# Helical minibinders against the pyocin activator protein PrtN

The target was the pyocin activator protein PrtN from Burkholderiaceae, or possibly one domain of it.

Target sequence: MNTVFLLMAQFGARAVIPIEEVQKAYFSHLEVDKLLAKVSRGDIPLPVVSAERSRKSARGVHLQDLAEYIDAQRAAAVRERNQFCGLK

Starting minibinder, 66 residues: SREELEYDLDLLKRYISDFPQISDKVKELAEEDPNSEDVKIGLKILRQLRQNIADTIDRIEALIAQ

This is the structural model for those sequences.
């Protein structure tokens, strides 16, 4: 199943998902401010955007960027498993 | 403001780009099985995109009217 398709079903097809919703769905082990700090440091390679509508900072994630992040994390996990299993 | 207008125009552009991608996927799924849960999900997505487009246009009209 296409990750973009599933995320659209999950988030009502919104192109930009509020950071609080992303945090609840995919980063429930982190508080929002800690998630944002990790993104700012580059520890989580997920672009976070500010809504230009307001200087005080409704933050969000483009649905396409979230899909790419999820696919990248899945691909990395598969590679680690295959390498680990082959290196015994 | 101009920032708000540019944001909503970009958002509208993104929704318009998404619509044919989902409609093409729904067509493919329906050719396999028109009664599948995936077809129902795809049609729900299209209805949500339609609503998002309409809402974005309404916001743009309100911004222009200011």
């Amino acid at each position: 199943m296409n990750t973009v398709f599933l995320l659209m079903a999950q988030f009502g097809a919104r192109a930009v998902i509020p950071i609080e919703e992303v945090q609840k769905a995919y980063f429930s082990h982190l508080e929002v401010d800690k998630l944002l700090a990790k993104v700012s440091r580059g520890d989580i390679p997920l672009p976070v955007v500010s809504a230009e509508r307001s200087r005080k900072s409704a933050r969000g994630v483009h649905l396409q960027d979230l899909a790419e992040y999820i696919d990248a994390q899945r691909a990395a996990a598969v590679r680690e498993r295959n390498q680990f299993c082959g290196l015994k | 403001s101009r920032e708000e207008l540019e944001y909503d125009l970009d958002l509208l552009k993104r929704y318009i780009s998404d619509f044919p991608q989902i409609s093409d996927k729904v067509k493919e799924l329906a050719e396999e099985d028109p009664n599948s849960e995936d077809v129902k999900i795809g049609l729900k997505i299209l209805r949500q995109l339609r609503q998002n487009i309409a809402d974005t246009i309404d916001r743009i009209e309100a911004l222009i009217a200011q």

The site ran from a hydrophobic helix face on the target (Phe5, Met8, Ala9), across a loop (Gly12 to Ala15) and the nearby His62, to a second loop carrying Arg53. The binder lay against it with two helices. All structures and outcomes here came from computational prediction, and none was measured in a laboratory.

Each mutant was made from, and compared with, the best design at that point, called the parent sequence. All edits were to the binder.

## The central loop and the hydrophobic face

The first mutant had phenylalanine in place of Arg14, tyrosine in place of Asn52 and lysine in place of Arg59. The predicted effect on affinity was severely detrimental, and no reliable pose emerged. Binder Arg14 had rested on target Ala15 and His62, while Asn52 had hydrogen-bonded to the backbone of target Gly12 and Ala13. A bulky ring probably could not replace that small amide.

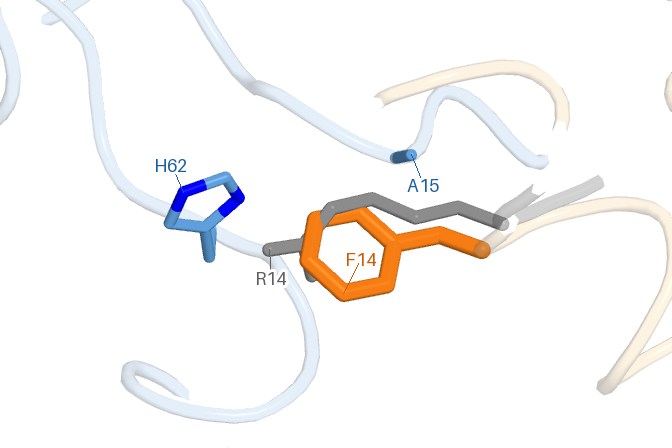
Phenylalanine (orange) in place of Arg14 (gray), overlaid on the parent pose beside target Ala15 and His62 (blue). Throughout, dashed lines are the polar contacts of just the one model drawn; the text goes by what most predictions agree on, which may be fewer bonds.

With glutamate in place of both Asp8 and Asp38 and tyrosine in place of Ile45, a large advantage in predicted binding went to the parent sequence. The mutant could not be placed confidently. Binder Ile45 had fitted against target Phe5, Met8 and Ala9, where tyrosine may have been too large, although the salt bridge from Asp8 to target Arg53 was also at stake.

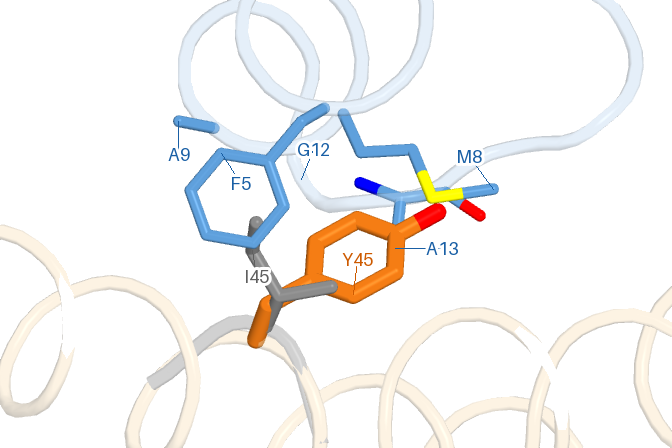
Tyrosine in place of Ile45, overlaid on the parent pose near target Phe5, Met8 and Ala9.

With leucine in place of Tyr15, valine in place of Ile45 and glutamine in place of Arg59, the target was predicted to be engaged worse than by the parent sequence. Leu15 still touched target Ala15 but lost the hydrogen bond to its backbone and the contact with target Arg14. Val45 no longer reached target Phe5. Both smaller side chains apparently left the interface underfilled.

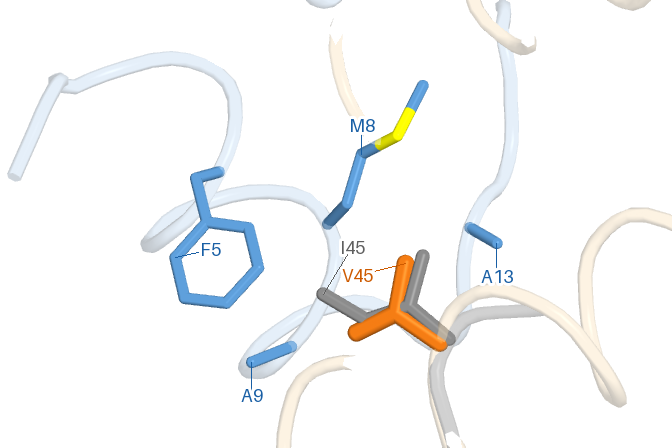
Valine in place of Ile45, with target Phe5, Met8, Ala9 and Ala13.

A mutant with alanine in place of Ser23, tyrosine in place of Lys25, glutamate in place of Asp38 and lysine in place of Arg59 was predicted to perform better than the parent sequence. Tyr25 met target Phe5, as lysine had, and its ring plausibly suited that aromatic partner better. The other edited residues made little or no target contact, and binder Asp8 lost its salt bridge. No edit was isolated, and all four were carried forward.

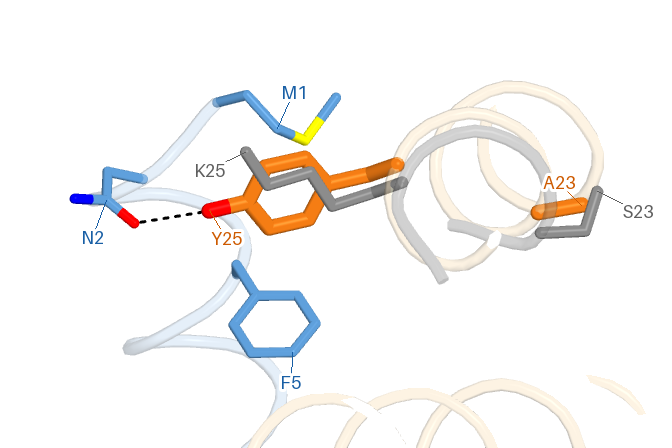
Tyrosine in place of Lys25 and alanine in place of Ser23, with target Met1, Asn2 and Phe5.

Next came lysine in place of both Glu4 and Arg14, phenylalanine in place of Leu49 and serine in place of Asn52. The expected effect on affinity was strongly detrimental, leaving no dependable pose. Leu49 and Asn52 had both met target Ala13, so phenylalanine may have crowded the loop while serine fell short of its backbone.

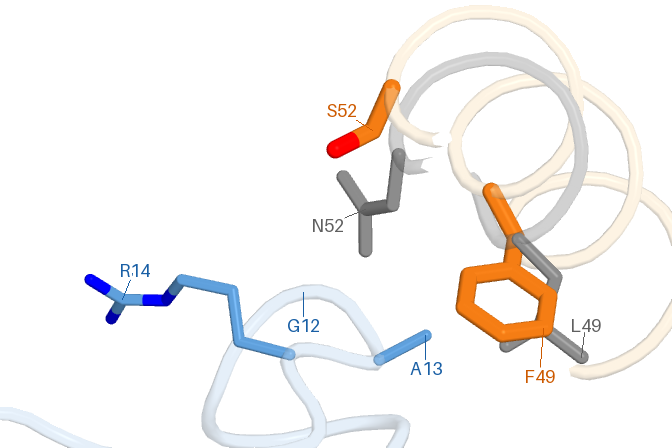
Phenylalanine in place of Leu49 and serine in place of Asn52, overlaid on the parent pose by target Gly12, Ala13 and Arg14.

Glutamine in place of Glu4, aspartate in place of Glu38 and proline in place of Asn52 left the parent sequence far ahead in modelled binding. The complex became uncertain. Asp38 merely restored a starting residue, making proline the likelier cause: it distorts helices and lacks the side-chain amide that had bonded to the target loop.

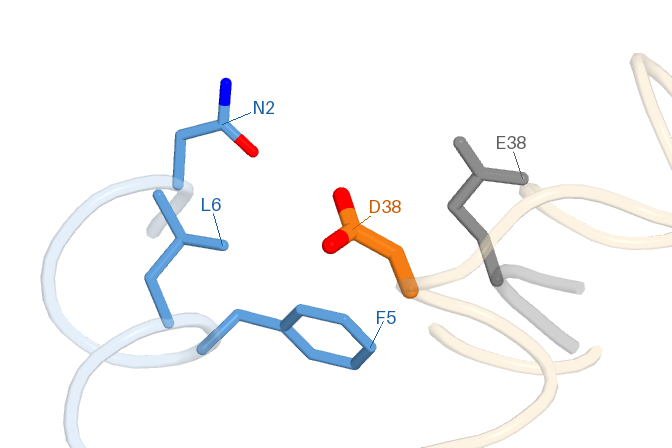
Aspartate in place of Glu38, overlaid on the parent pose near target Asn2, Phe5 and Leu6.

## The Arg53 loop and the surface around Met8 of the target

With tyrosine in place of Glu4 and serine in place of Asp18, the target was engaged better in the prediction. Glu4 had sat near the like charge of target Glu52, whereas Tyr4 lay against target Arg53 and Ser54. Binder Tyr7 gained hydrogen bonds to the backbone of target Ser50 and Ala51. Ser18 only grazed target Met8, suggesting that the gain arose at the loop. Both edits were kept.

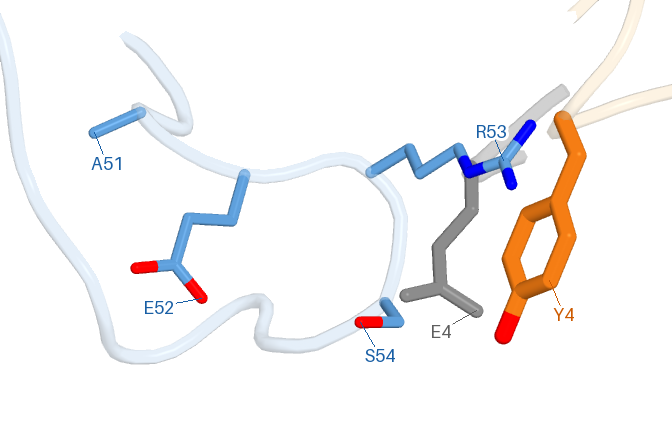
Tyrosine in place of Glu4, with target Ala51 through Ser54.

The mutant with leucine in place of Arg14, valine in place of Ile22, lysine in place of Ile45 and glycine in place of Gln48 was computed to perform far worse than the parent sequence. It had no trustworthy pose. Both isoleucines had covered target Phe5 and Met8, where burying a lysine would probably be costly. Leucine also could not reproduce arginine's hydrogen bond to target His62, and glycine tends to weaken helices.

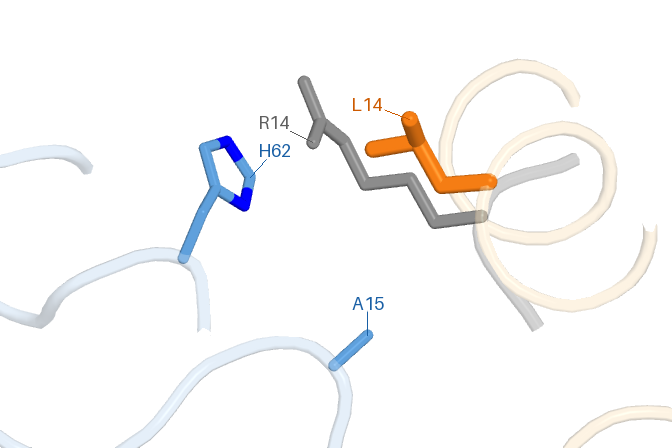
Leucine in place of Arg14, overlaid on the parent pose beside target Ala15 and His62.

Glutamate in place of both Asp10 and Gln48, with leucine in place of Ser18, had a beneficial effect on predicted affinity. Leu18 settled against target Met8 and Ala15, a nonpolar surface that serine had hardly used. Glu48 added a hydrogen bond to the backbone of target Ala13, while Glu10 made no lasting contact. Binder Arg14 traded its hydrogen bond to target His62 for a salt bridge with target Asp65. All three edits entered the parent sequence.

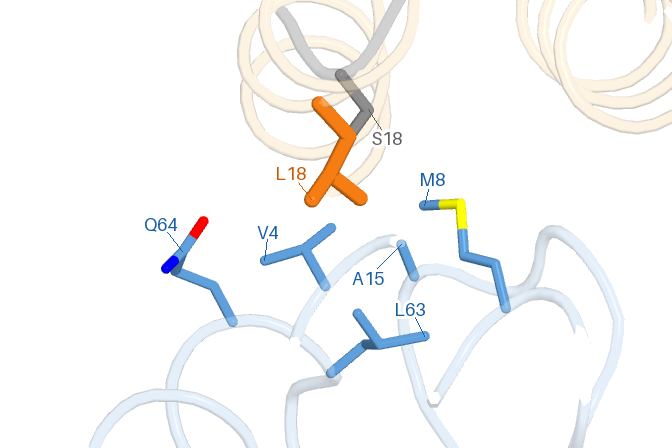
Leucine in place of Ser18, with target Val4, Met8, Ala15 and Gln64.

## The two ends of the binder's first helix

With histidine in place of Tyr7, arginine in place of both Tyr25 and Leu29, and leucine in place of Glu48, predicted binding heavily favored the parent sequence. His7 kept the hydrogen bond to the backbone of target Ser50 but not those to Ala51 and Glu52. Arg29 gave up leucine's contact with target Phe5, and Leu48 could not hydrogen-bond to target Ala13. These scattered losses probably added up.

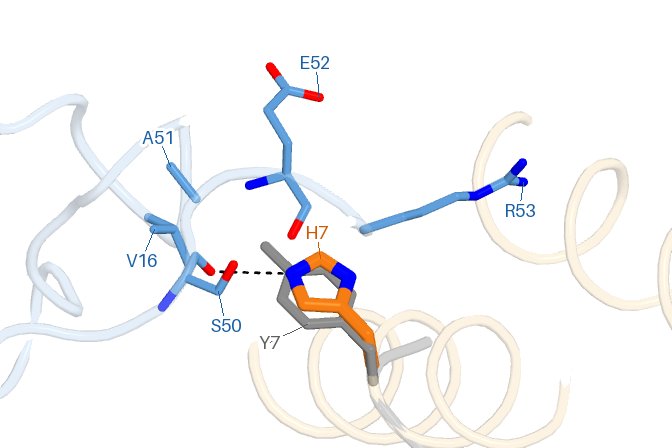
Histidine in place of Tyr7, with target Val16 and Ser50 through Arg53.

With glutamate in place of both Tyr4 and Asp8 and alanine in place of Arg14, the target was predicted to be engaged about as well as by the parent sequence, which was retained. The salt bridges to target Arg53 and Asp65 disappeared, as did the packing of binder Tyr4 and the hydrogen bond from binder Tyr15. The contacts did not explain why so much could be lost so cheaply.

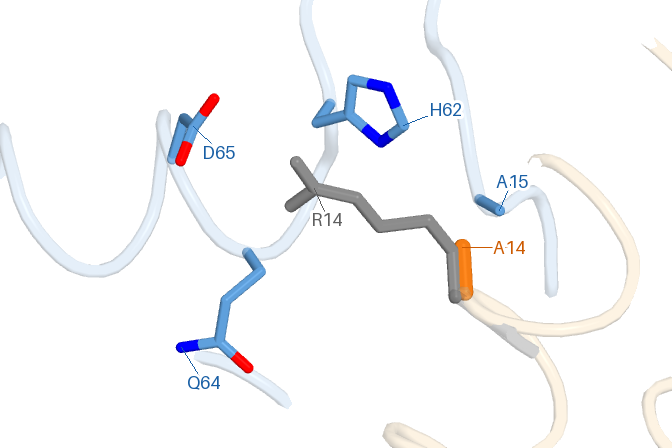
Alanine in place of Arg14, with target Ala15, His62, Gln64 and Asp65.

A mutant with glutamate in place of Tyr4 and glutamine in place of Lys59 performed on par with the parent sequence in the prediction and was not adopted. Both new side chains touched target Arg53. Tyrosine at position 4 therefore seemed dispensable in this background, despite its part in an earlier improved mutant.

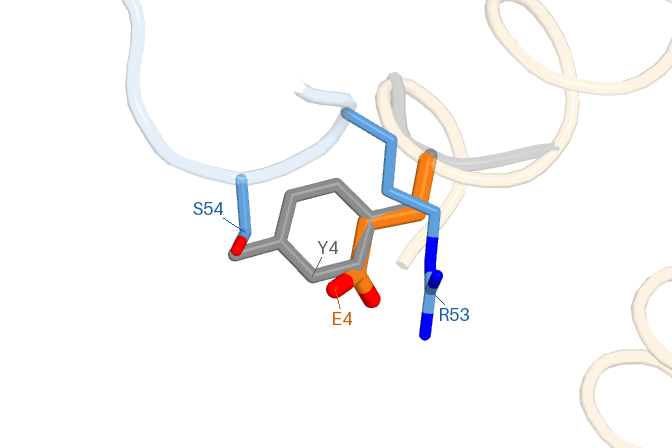
Glutamate in place of Tyr4, with target Arg53 and Ser54.

## The middle of the interface and its rim

Another mutant combined threonine in place of Arg14, serine in place of Tyr15, tyrosine in place of Leu18 and histidine in place of Tyr25. The computed effect on affinity was very detrimental. Ser15 lost the tyrosine's hold on target Arg14 and Ala15. Tyr18 reached target Val4, Met8 and Gln64 but left Ala15, so weaker coverage of the central loop was a plausible cause.

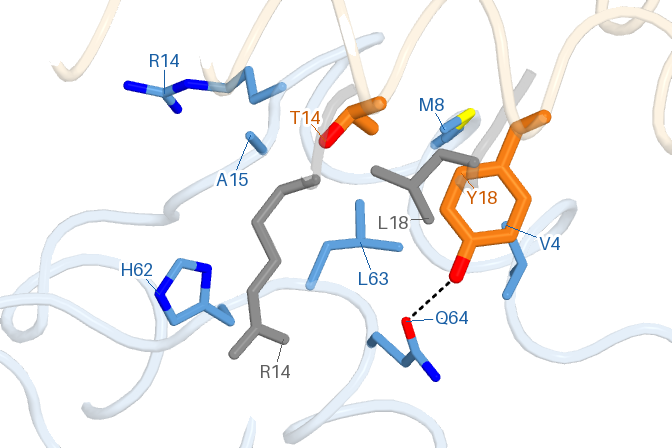
Tyrosine in place of Leu18 and threonine in place of Arg14, with target Val4, Met8, Ala15, His62 and Gln64.

Arginine in place of both Tyr15 and Leu29, with alanine in place of Leu18, gave the parent sequence a wide advantage in expected binding. Arg15 kept only its packing against target Ala15, Ala18 scarcely reached target Met8, and Arg29 again failed to hold target Phe5. A new hydrogen bond from binder Ser17 to target Gln64 apparently could not offset the lost packing.

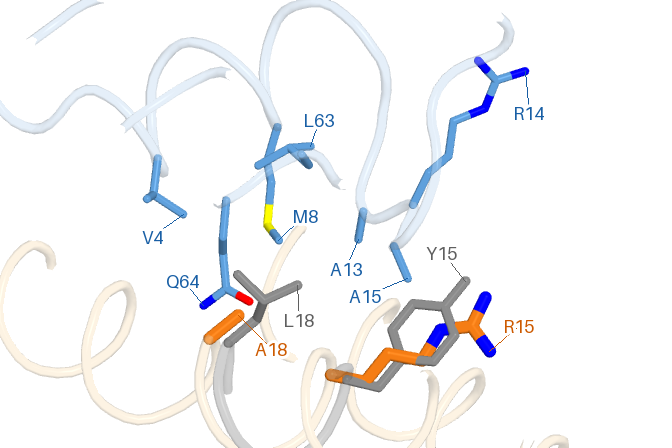
Alanine in place of Leu18 and arginine in place of Tyr15, with target Met8, Arg14, Ala15 and Gln64.

With methionine in place of Tyr4, alanine in place of Leu11, phenylalanine in place of Tyr25 and aspartate in place of Asn52, modelled engagement of the target was far worse. No credible pose remained. Phenylalanine preserved the ring that had met target Phe5, but aspartate, unlike asparagine, cannot donate a side-chain hydrogen bond. Losing the link to target Ala13 was thus one possible explanation.

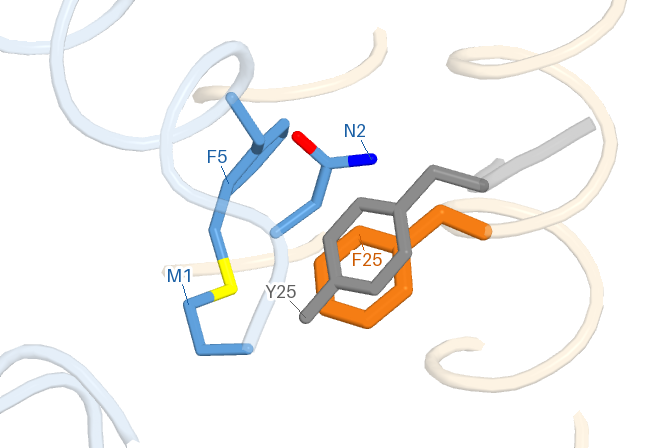
Phenylalanine in place of Tyr25, with target Met1, Asn2 and Phe5.

The mutant with methionine in place of Tyr15, valine in place of Tyr25, proline in place of Gly42 and tryptophan in place of Glu48 was predicted to perform much worse than the parent sequence. Its placement was unresolved. It removed two packing tyrosines, risked kinking the second helix near target Phe5 and put a large ring where glutamate had bonded to target Ala13. Any of these could have been responsible.

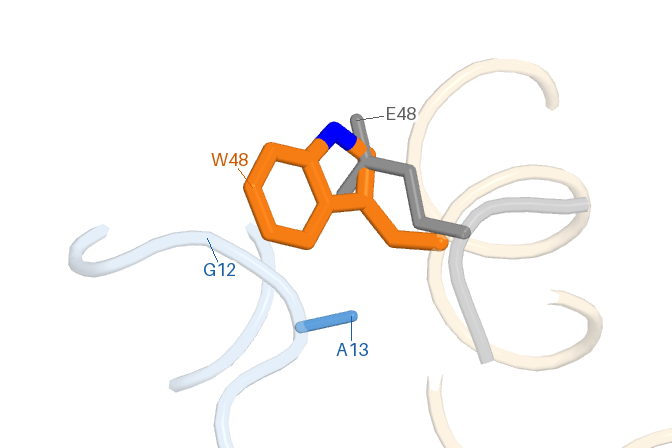
Tryptophan in place of Glu48, with target Gly12 and Ala13.

Lysine in place of Tyr4 and aspartate in place of Glu48 had essentially no expected effect on affinity, and the parent sequence stayed. Lys4 shifted to target Ala51, and the shorter Asp48 only brushed target Ala13. Binder Tyr7 lost hydrogen bonds but gained packing on target Val49 and Ala51, which may have compensated.

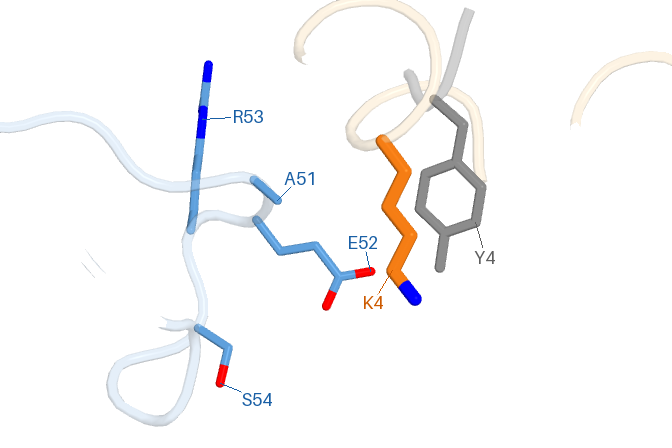
Lysine in place of Tyr4, with target Ala51 through Ser54.

## The interface as a whole

The best design was the mutant that introduced Glu10, Leu18 and Glu48, on top of the inherited Tyr4, Ala23, Tyr25, Glu38 and Lys59. It was predicted to bind far better than the starting design, with a confidently modelled interface.

Final sequence: SREYLEYDLELLKRYISLFPQIADYVKELAEEDPNSEEVKIGLKILRELRQNIADTIDKIEALIAQ

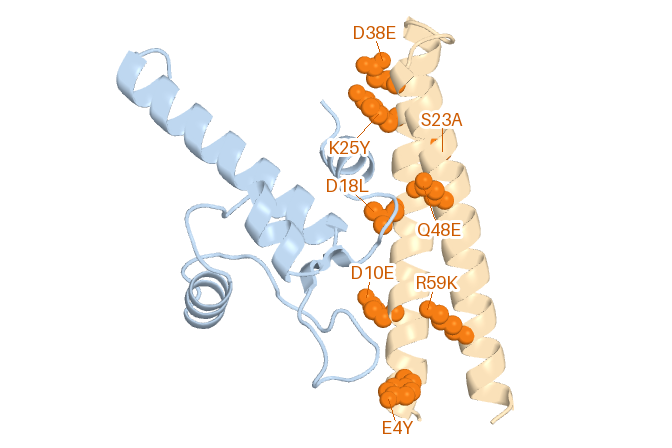
The final complex, with the target pale blue, the binder pale orange and side chains that differ from the start as orange spheres.

The predictions favored a nonpolar cover over target Phe5 and Met8, supplied by binder Leu18, Ile22, Tyr25, Leu29, Ile41 and Ile45. At the target's central loop they favored a large aromatic side chain at binder position 15, leucine at 49 and side chains that bonded to the backbone, especially Asn52. Glu48 also bonded there, though aspartate was tolerated. Binder Tyr7 held the loop from target Ser50 to Arg53, whereas binder positions 4, 8, 14 and 59 accepted some changes, and the salt bridges appeared optional.

Because edits always came in groups, these preferences remained inferences. Still, every mutant that replaced binder Asn52 lost its pose, and every one that replaced Tyr15, Tyr25 or Ile45 fared worse. The predictions argued against shrinking or charging the hydrophobic cover, crowding the central loop with new rings and putting proline in the second helix.